Shaping a minibinder against THEM4

The starting design is a 66-residue minibinder that lays its second helix, the following loop and its third strand against the acyl-coenzyme A thioesterase THEM4 from Actinomycetes. Every structure and binding outcome here is a computer prediction, with nothing measured.

Target sequence: MTVHRLTGTTHRETHCFVCSPTNESGLRIPFDYDDVAKVVHARFSFGENQSGAPTFVHGGIALAVLNEAMAWAVVSETGDFAVAASMTTDFRRPLRIGSGYSVRGTVLSRDAGQVRAEATIADDSARACAHAEAWFRVLSAATAQRLKARVARP

Starting binder: MEKFELAFRKNAKEPFKEYIIDSFDELYRFLKERGVPEERLETMEAFYRFGINFINLKDYGYVKVI

Structure prediction before any mutation:
Amino acid sequence: MTVHRLTGTTHRETHCFVCSPTNESGLRIPFDYDDVAKVVHARFSFGENQSGAPTFVHGGIALAVLNEAMAWAVVSETGDFAVAASMTTDFRRPLRIGSGYSVRGTVLSRDAGQVRAEATIADDSARACAHAEAWFRVLSAATAQRLKARVARP
Amino acid sequence: MEKFELAFRKNAKEPFKEYIIDSFDELYRFLKERGVPEERLETMEAFYRFGINFINLKDYGYVKVI
């Protein structure tokens, strides 16, 4: 089996807006990683609570999905946590409420603590709807642990 | 019950060996005893606590939560 569901069960401490299965206000998109193809993949469909203009998904929601796919690709390929430093996005076709979409994310290059990644959202006919490229900064283990400890304080 | 599928090698010049490990504490000890740097072990632990089911250990291999 080369494809791995990246997120776990409800007993883990996570509140990610895009991928956490337990964030009641989030998108709850499950992401998979193919460790042979080196590709992150997810499928999704949105309702009116994610709309921008009538009948369309808000462009900012599409940005969040693209960013998450790229971040998962960076995390899976490097074994380190990472944060986005910059992103550029090309919107080619609008996303519609109620329609099905997929996203793919991959690492393009790595240089020291900086990683470049890309992601594409496609419709059910495999037409590209949005494409992003981003630079990520890899975090040290010590920094990631401190950030986690601050968030976990009730 | 969670289990851990580990592909492990001491360095990039050796082949991976595969292991099934029954708990995170055993996984941590197993890797520590075999020379995995503390920084990698701490990152692995953070990934596990965040619910990440595929953990790249760089040259040492990878862990899958199953």

The binder's A46, F47, F50 and I52 gather around target F81, while its F54 rests against target H4 and Y33. Binder R40 and K58 form salt bridges with target D80, and binder E2 forms one with target R12.

Each mutant is compared with the baseline, the best design so far. Replacements are always in the binder.

Problem: Do R to K at position 40 and T to G at position 43 make a better or a worse binder? R40 pairs with target D80 and hydrogen-bonds to the target's G79 backbone. T43 only brushes that region.

Solution: A worse binder, the prediction says. K40 holds no lasting contact, and G43 grazes target A141 and A142. Lysine may be unable to copy arginine's spread of hydrogen bonds, and glycine may loosen the helix.

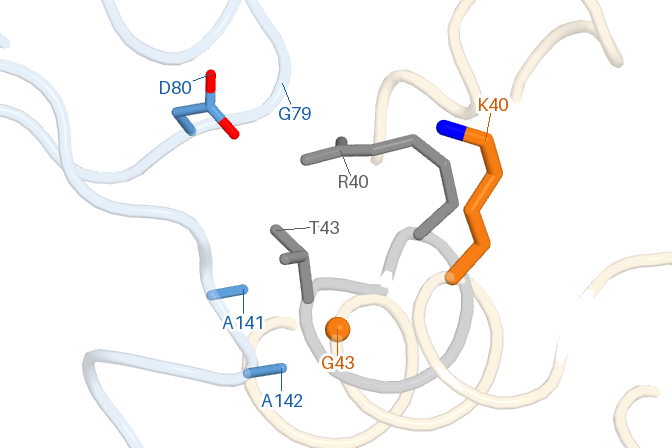
R to K at 40 and T to G at 43 near target G79, D80, A141 and A142, with old side chains gray, new ones orange and target residues blue. The close-ups each come from a single predicted structure, whose polar contacts are dashed; the text counts only contacts that most of the models share.

Problem: Are E to M at position 2, T to L at 43 and Y to L at 48 harmful or helpful? E2 and Y48 both engage target R12, and T43 skims target F81.

Solution: Roughly neutral in the model, so the baseline stays. M2 lies against target H11, R12 and P154, while L48 keeps the backbone bond to R12 and meets P154. New packing may offset the lost salt bridge.

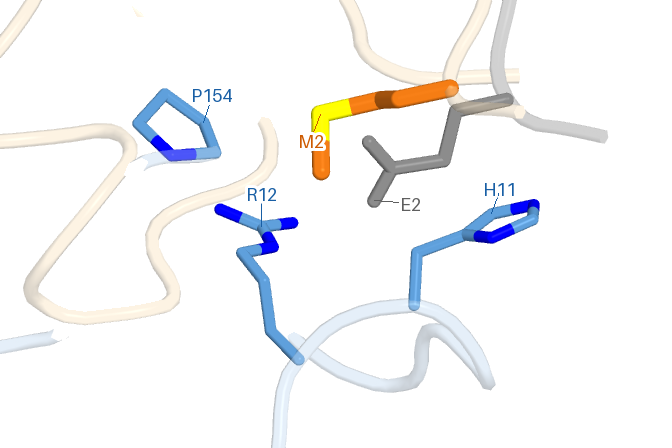
E to M at 2 beside target H11, R12 and P154, with the old binder overlaid on the new pose.

Problem: Good or bad for binding: R to Q at position 49, F to L at 50 and K to Y at 58? R49 touches target K148, F50 touches target F81, and K58 bonds to target T78 and D80.

Solution: Predicted to be very bad. The binder cannot be placed reliably, leaving no contacts to read. Losing an aromatic contact and a salt bridge together may be too much.

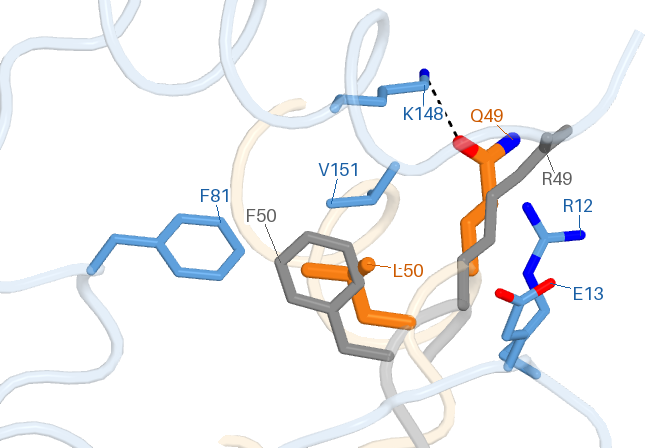
R to Q at 49 and F to L at 50, with target E13, F81 and K148.

Problem: Would F to Y at position 47 and I to M at 52 improve or weaken the binder? F47 nestles among target V75, G79, D80 and F81, and I52 meets target W72 and F81.

Solution: A far weaker binder is predicted, with no trustworthy placement. Tyrosine's hydroxyl may not fit this snug site, though the methionine could also be responsible.

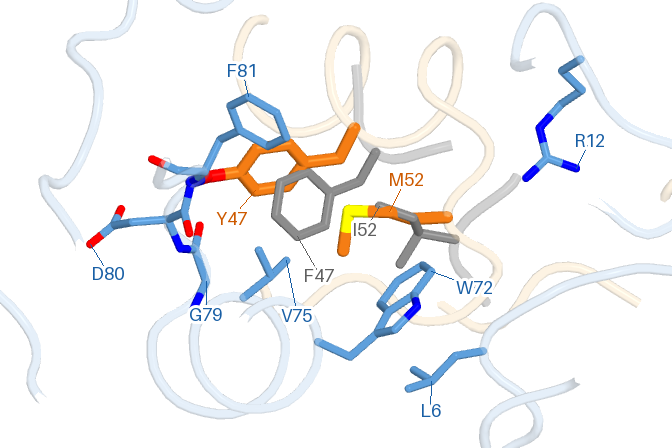
F to Y at 47 and I to M at 52, with target W72, V75 and F81.

Problem: Do E to W at position 2, G to Q at 51 and N to K at 56 harm or help the complex? E2 pairs with target R12, G51 sits lightly by target L6 and T7, and N56 bonds to the backbone of target S76 and E77.

Solution: They are predicted to do great harm, and the binding position becomes uncertain. All three add bulk, so crowding is one possible cause.

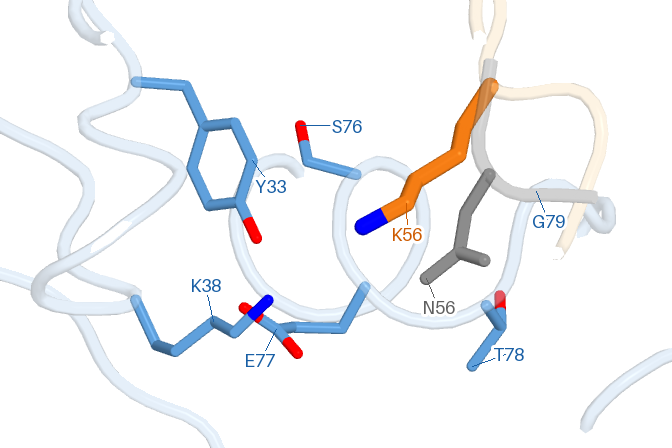
N to K at 56, with target S76, E77, T78 and G79.

Problem: Good or bad: A to L at position 46, F to W at 50 and K to D at 64? A46 and F50 lean on target F81, and K64 on target H4.

Solution: Good, by prediction, and this mutant becomes the baseline. L46 reaches target A144 and K148, W50 stays on F81, and D64 adds a hydrogen bond to H4. Fuller hydrophobic packing and an acceptor for the histidine are both plausible contributors.

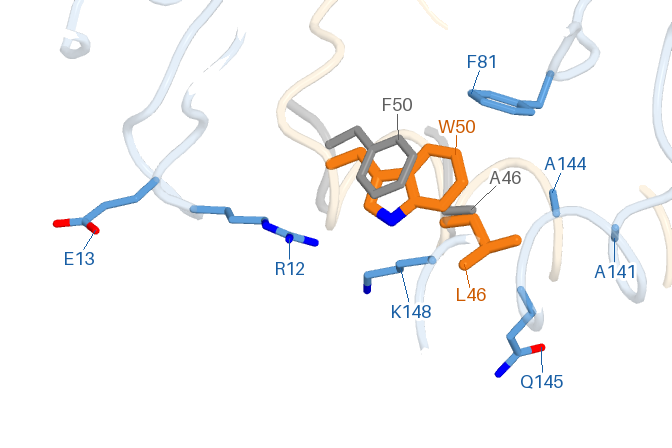
A to L at 46 and F to W at 50, with target F81, A144 and K148.

Problem: Do R to K at position 49 and I to V at 52 give a better or a worse binder? In this baseline R49 only grazes target R12 and K148, and I52 rests on target W72.

Solution: A better one in the model, and both replacements carry forward. K49 has no persistent partner, while V52 keeps W72 and gains a backbone hydrogen bond to R12. Binder N53 also settles against target L6, so the smaller valine may let the loop sit closer.

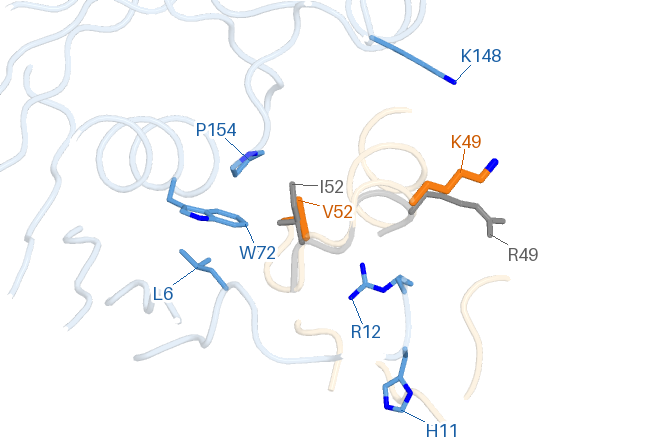
R to K at 49 and I to V at 52, with target R12, W72 and K148.

Problem: Are L to I at position 46 and F to L at 54 harmful or helpful? L46 now touches target F81, A141 and Q145, and F54 touches target H4, L6, Y33 and S76.

Solution: Very harmful, as computed. I46 loses A141 and L54 loses S76. Leucine probably fills the site less well than a flat ring, and isoleucine suits a helix less well than leucine.

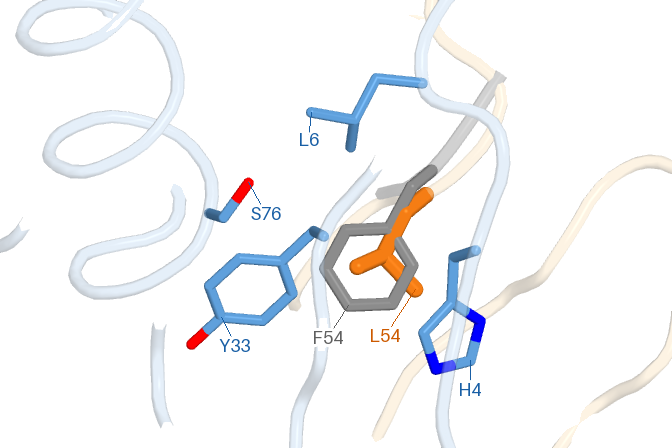
F to L at 54, with target H4, L6, Y33 and S76.

Problem: Good or bad for binding: L to F at position 46 and F to G at 54? L46 lies by target F81 and Q145, and F54 covers the patch around target H4 and Y33.

Solution: The prediction is very bad. F46 keeps F81 and Q145, but G54 merely skims target R5 and L6. The vacated ring site is the likelier cause.

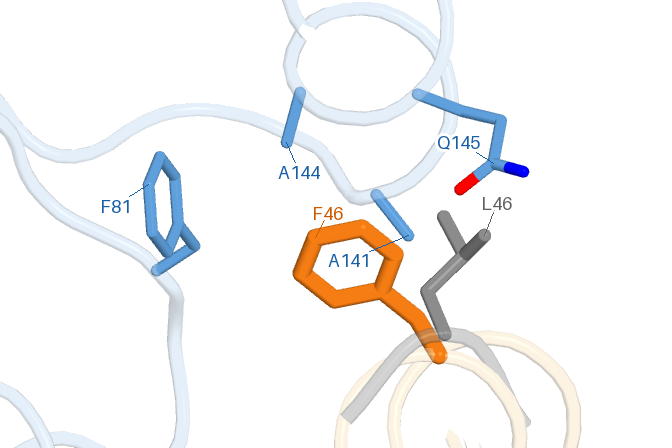
L to F at 46, with target F81, A141, A144 and Q145.

Problem: Is the binder better or worse with E to D at position 2, F to I at 47 and F to A at 54? E2 pairs with target R12, F47 sits by target F81, and F54 by target Y33.

Solution: Far worse in the prediction, which finds no dependable arrangement. Shrinking side chains at both packing sites may leave too little to hold the binder.

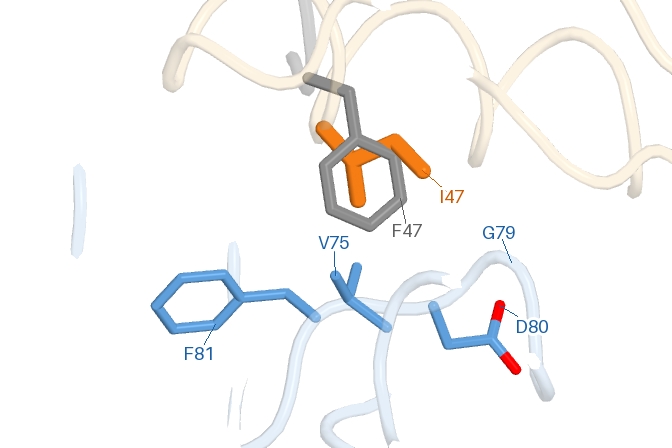
F to I at 47, with target V75, G79, D80 and F81.

Problem: Do E to R at position 42 and F to Y at 54 harm or help? E42 just reaches target A141, and F54 lies among target H4, L6, Y33 and S76.

Solution: Neither; predicted binding is about level, and the baseline stands. R42 finds no regular partner, while Y54 keeps the same neighbours. The site seems to accept either ring.

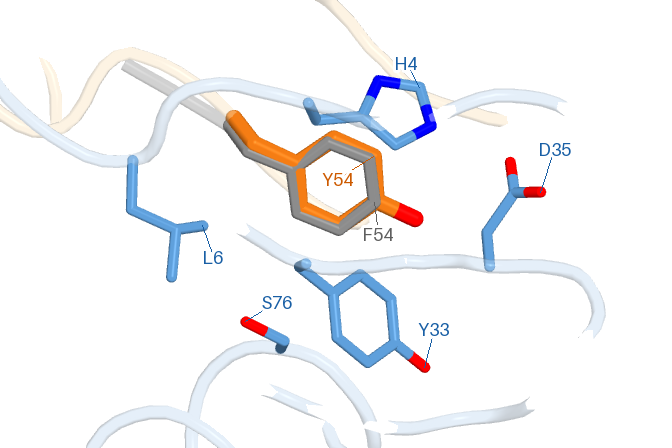
F to Y at 54, with target H4, L6, Y33 and S76.

Problem: Good or bad: I to F at position 21, F to M at 47 and F to Y at 54? I21 has no lasting target contact, F47 touches target V75, G79, D80 and F81, and F54 occupies the patch by target Y33.

Solution: Good in the model, and all three join the baseline. F21 stays off the target, M47 touches D80 and F81, Y54 keeps its neighbours, and binder L46 regains target A144. Flexible methionine may let the helix settle, but the contacts do not clearly explain the gain.

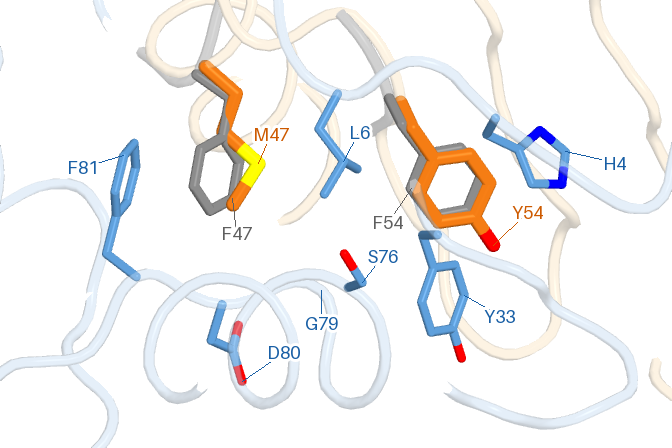
F to M at 47 and F to Y at 54, with target H4, Y33, D80 and F81.

Problem: Do L to F at position 46, K to R at 49 and D to E at 64 make a better or a worse binder? L46 meets target F81, A144 and Q145, K49 shares a backbone bond with target E13, and D64 bonds to target H4.

Solution: A much worse binder is predicted. F46 and E64 keep their partners, but R49 loses the E13 bond, and binder E2 and Y48 trade target R12 for H11. The hold on that target loop appears to slip.

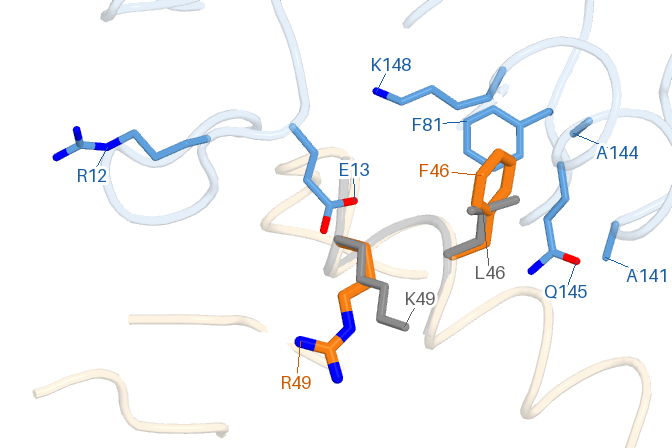
L to F at 46 and K to R at 49, with target R12, E13, F81 and Q145.

Problem: Are E to K at position 5, N to W at 56 and D to E at 64 harmful or helpful? E5 brushes target M1, N56 bonds to the backbone of target S76 and E77, and D64 to target H4.

Solution: Harmful, by prediction. K5 is out of steady contact and E64 retains H4. W56 lies on target T78 and G79 without the backbone bonds, suggesting that bulk is a poor substitute for them.

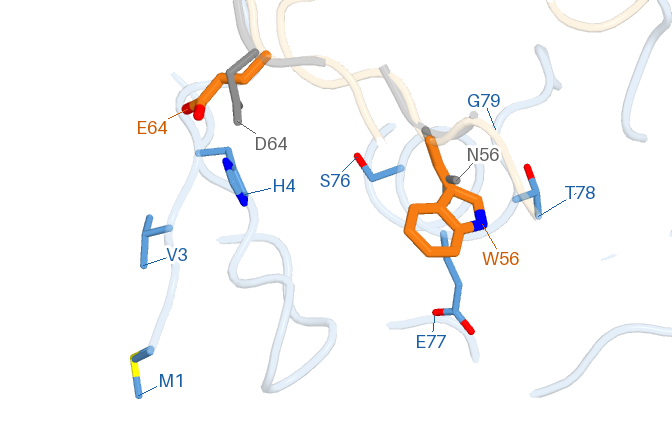
N to W at 56 and D to E at 64, with target H4, S76, E77 and T78.

Problem: Good or bad for binding: E to A at position 2 and K to E at 58? E2 forms a salt bridge with target R12, and K58 with target D80.

Solution: Very bad, as modelled. Both bridges vanish, and E58 only grazes target T78. Acidic D80 probably repels the glutamate. Since an earlier mutant tolerated losing E2, the charge reversal is the stronger suspect.

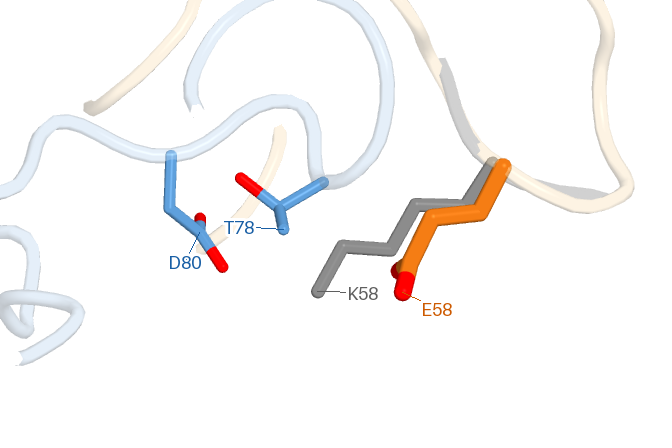
K to E at 58, with target T78 and D80.

Problem: Would T to G at position 43, N to S at 53 and Y to A at 54 improve or weaken the binder? T43 skims target F81, N53 engages target L6, T7 and R12, and Y54 spans target H4, L6, Y33 and S76.

Solution: They are expected to weaken it greatly. G43 only brushes target A141. S53 keeps its backbone bond to L6 and adds one to target G8 but loses R12, and A54 loses Y33 and S76. The smaller side chains likely leave the interface underfilled.

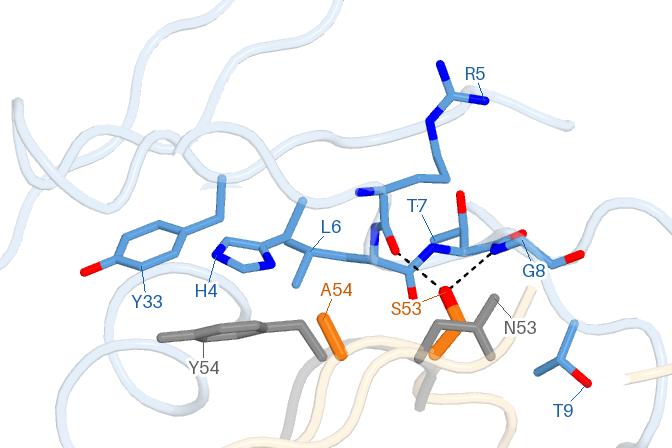
N to S at 53 and Y to A at 54, with target H4, L6, G8 and Y33.

Problem: Do R to Q at position 40, M to W at 47 and Y to F at 48 harm or help? R40 bonds to target G79 and D80, M47 touches target D80 and F81, and Y48 holds target R12.

Solution: The predicted harm is large. F48 preserves the R12 contacts and W47 adds target V75, but Q40 loses its hold. As with lysine here, the missing arginine bonds are a likely cost, though tryptophan may also crowd the site.

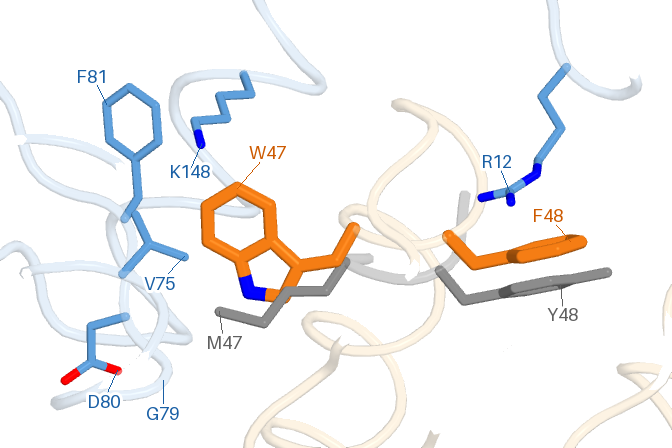
M to W at 47 and Y to F at 48, with target R12, V75, D80 and F81.

Problem: Good or bad: W to H at position 50 and Y to A at 54? W50 covers target F81, A144 and K148, and Y54 covers target H4, L6, Y33 and S76.

Solution: Bad, in the prediction. H50 retains only K148 and A54 only H4, which probably leaves both patches poorly covered.

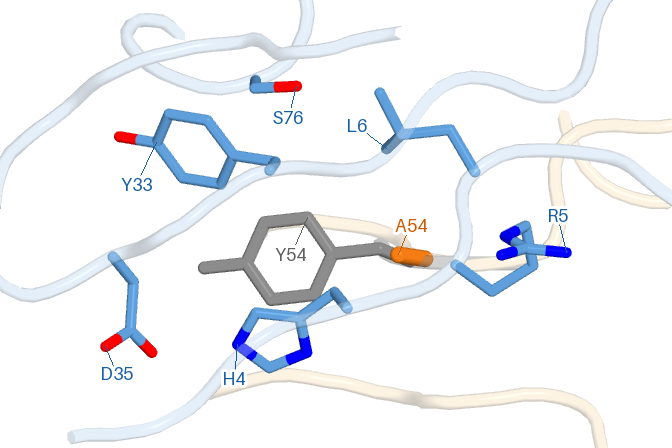
Y to A at 54, with target H4, L6, Y33 and S76.

The best design is the baseline carrying F21, L46, M47, K49, W50, V52, Y54 and D64. It is predicted to bind far better than the start, with a confidently modelled interface.

Final binder: MEKFELAFRKNAKEPFKEYIFDSFDELYRFLKERGVPEERLETMELMYKWGVNYINLKDYGYVDVI

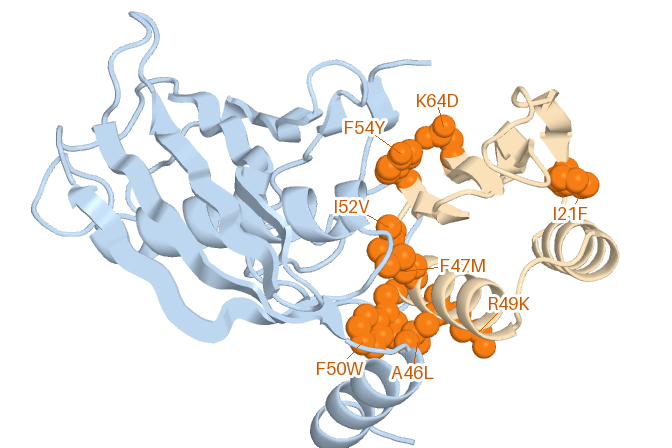
The final complex, with the target pale blue, the binder pale orange and side chains that differ from the start as orange spheres.

Every mutant combines replacements, so preferences at single positions remain inferences. The predictions favor hydrophobic cover around target F81 from binder L46, M47 and W50, with V52 against target W72. They favor an aromatic ring, F or Y, at binder position 54, since every mutant with something smaller there fares worse.

Around that packing, they favor binder R40 and K58 facing target D80, N53 and N56 bonding to the target backbone, D64 beside target H4, and an undisturbed hold on the target's R12 loop. They argue against an acid at binder position 58, glycine at 43, phenylalanine at 46, bulky residues at 56, and giving up the arginine at 40.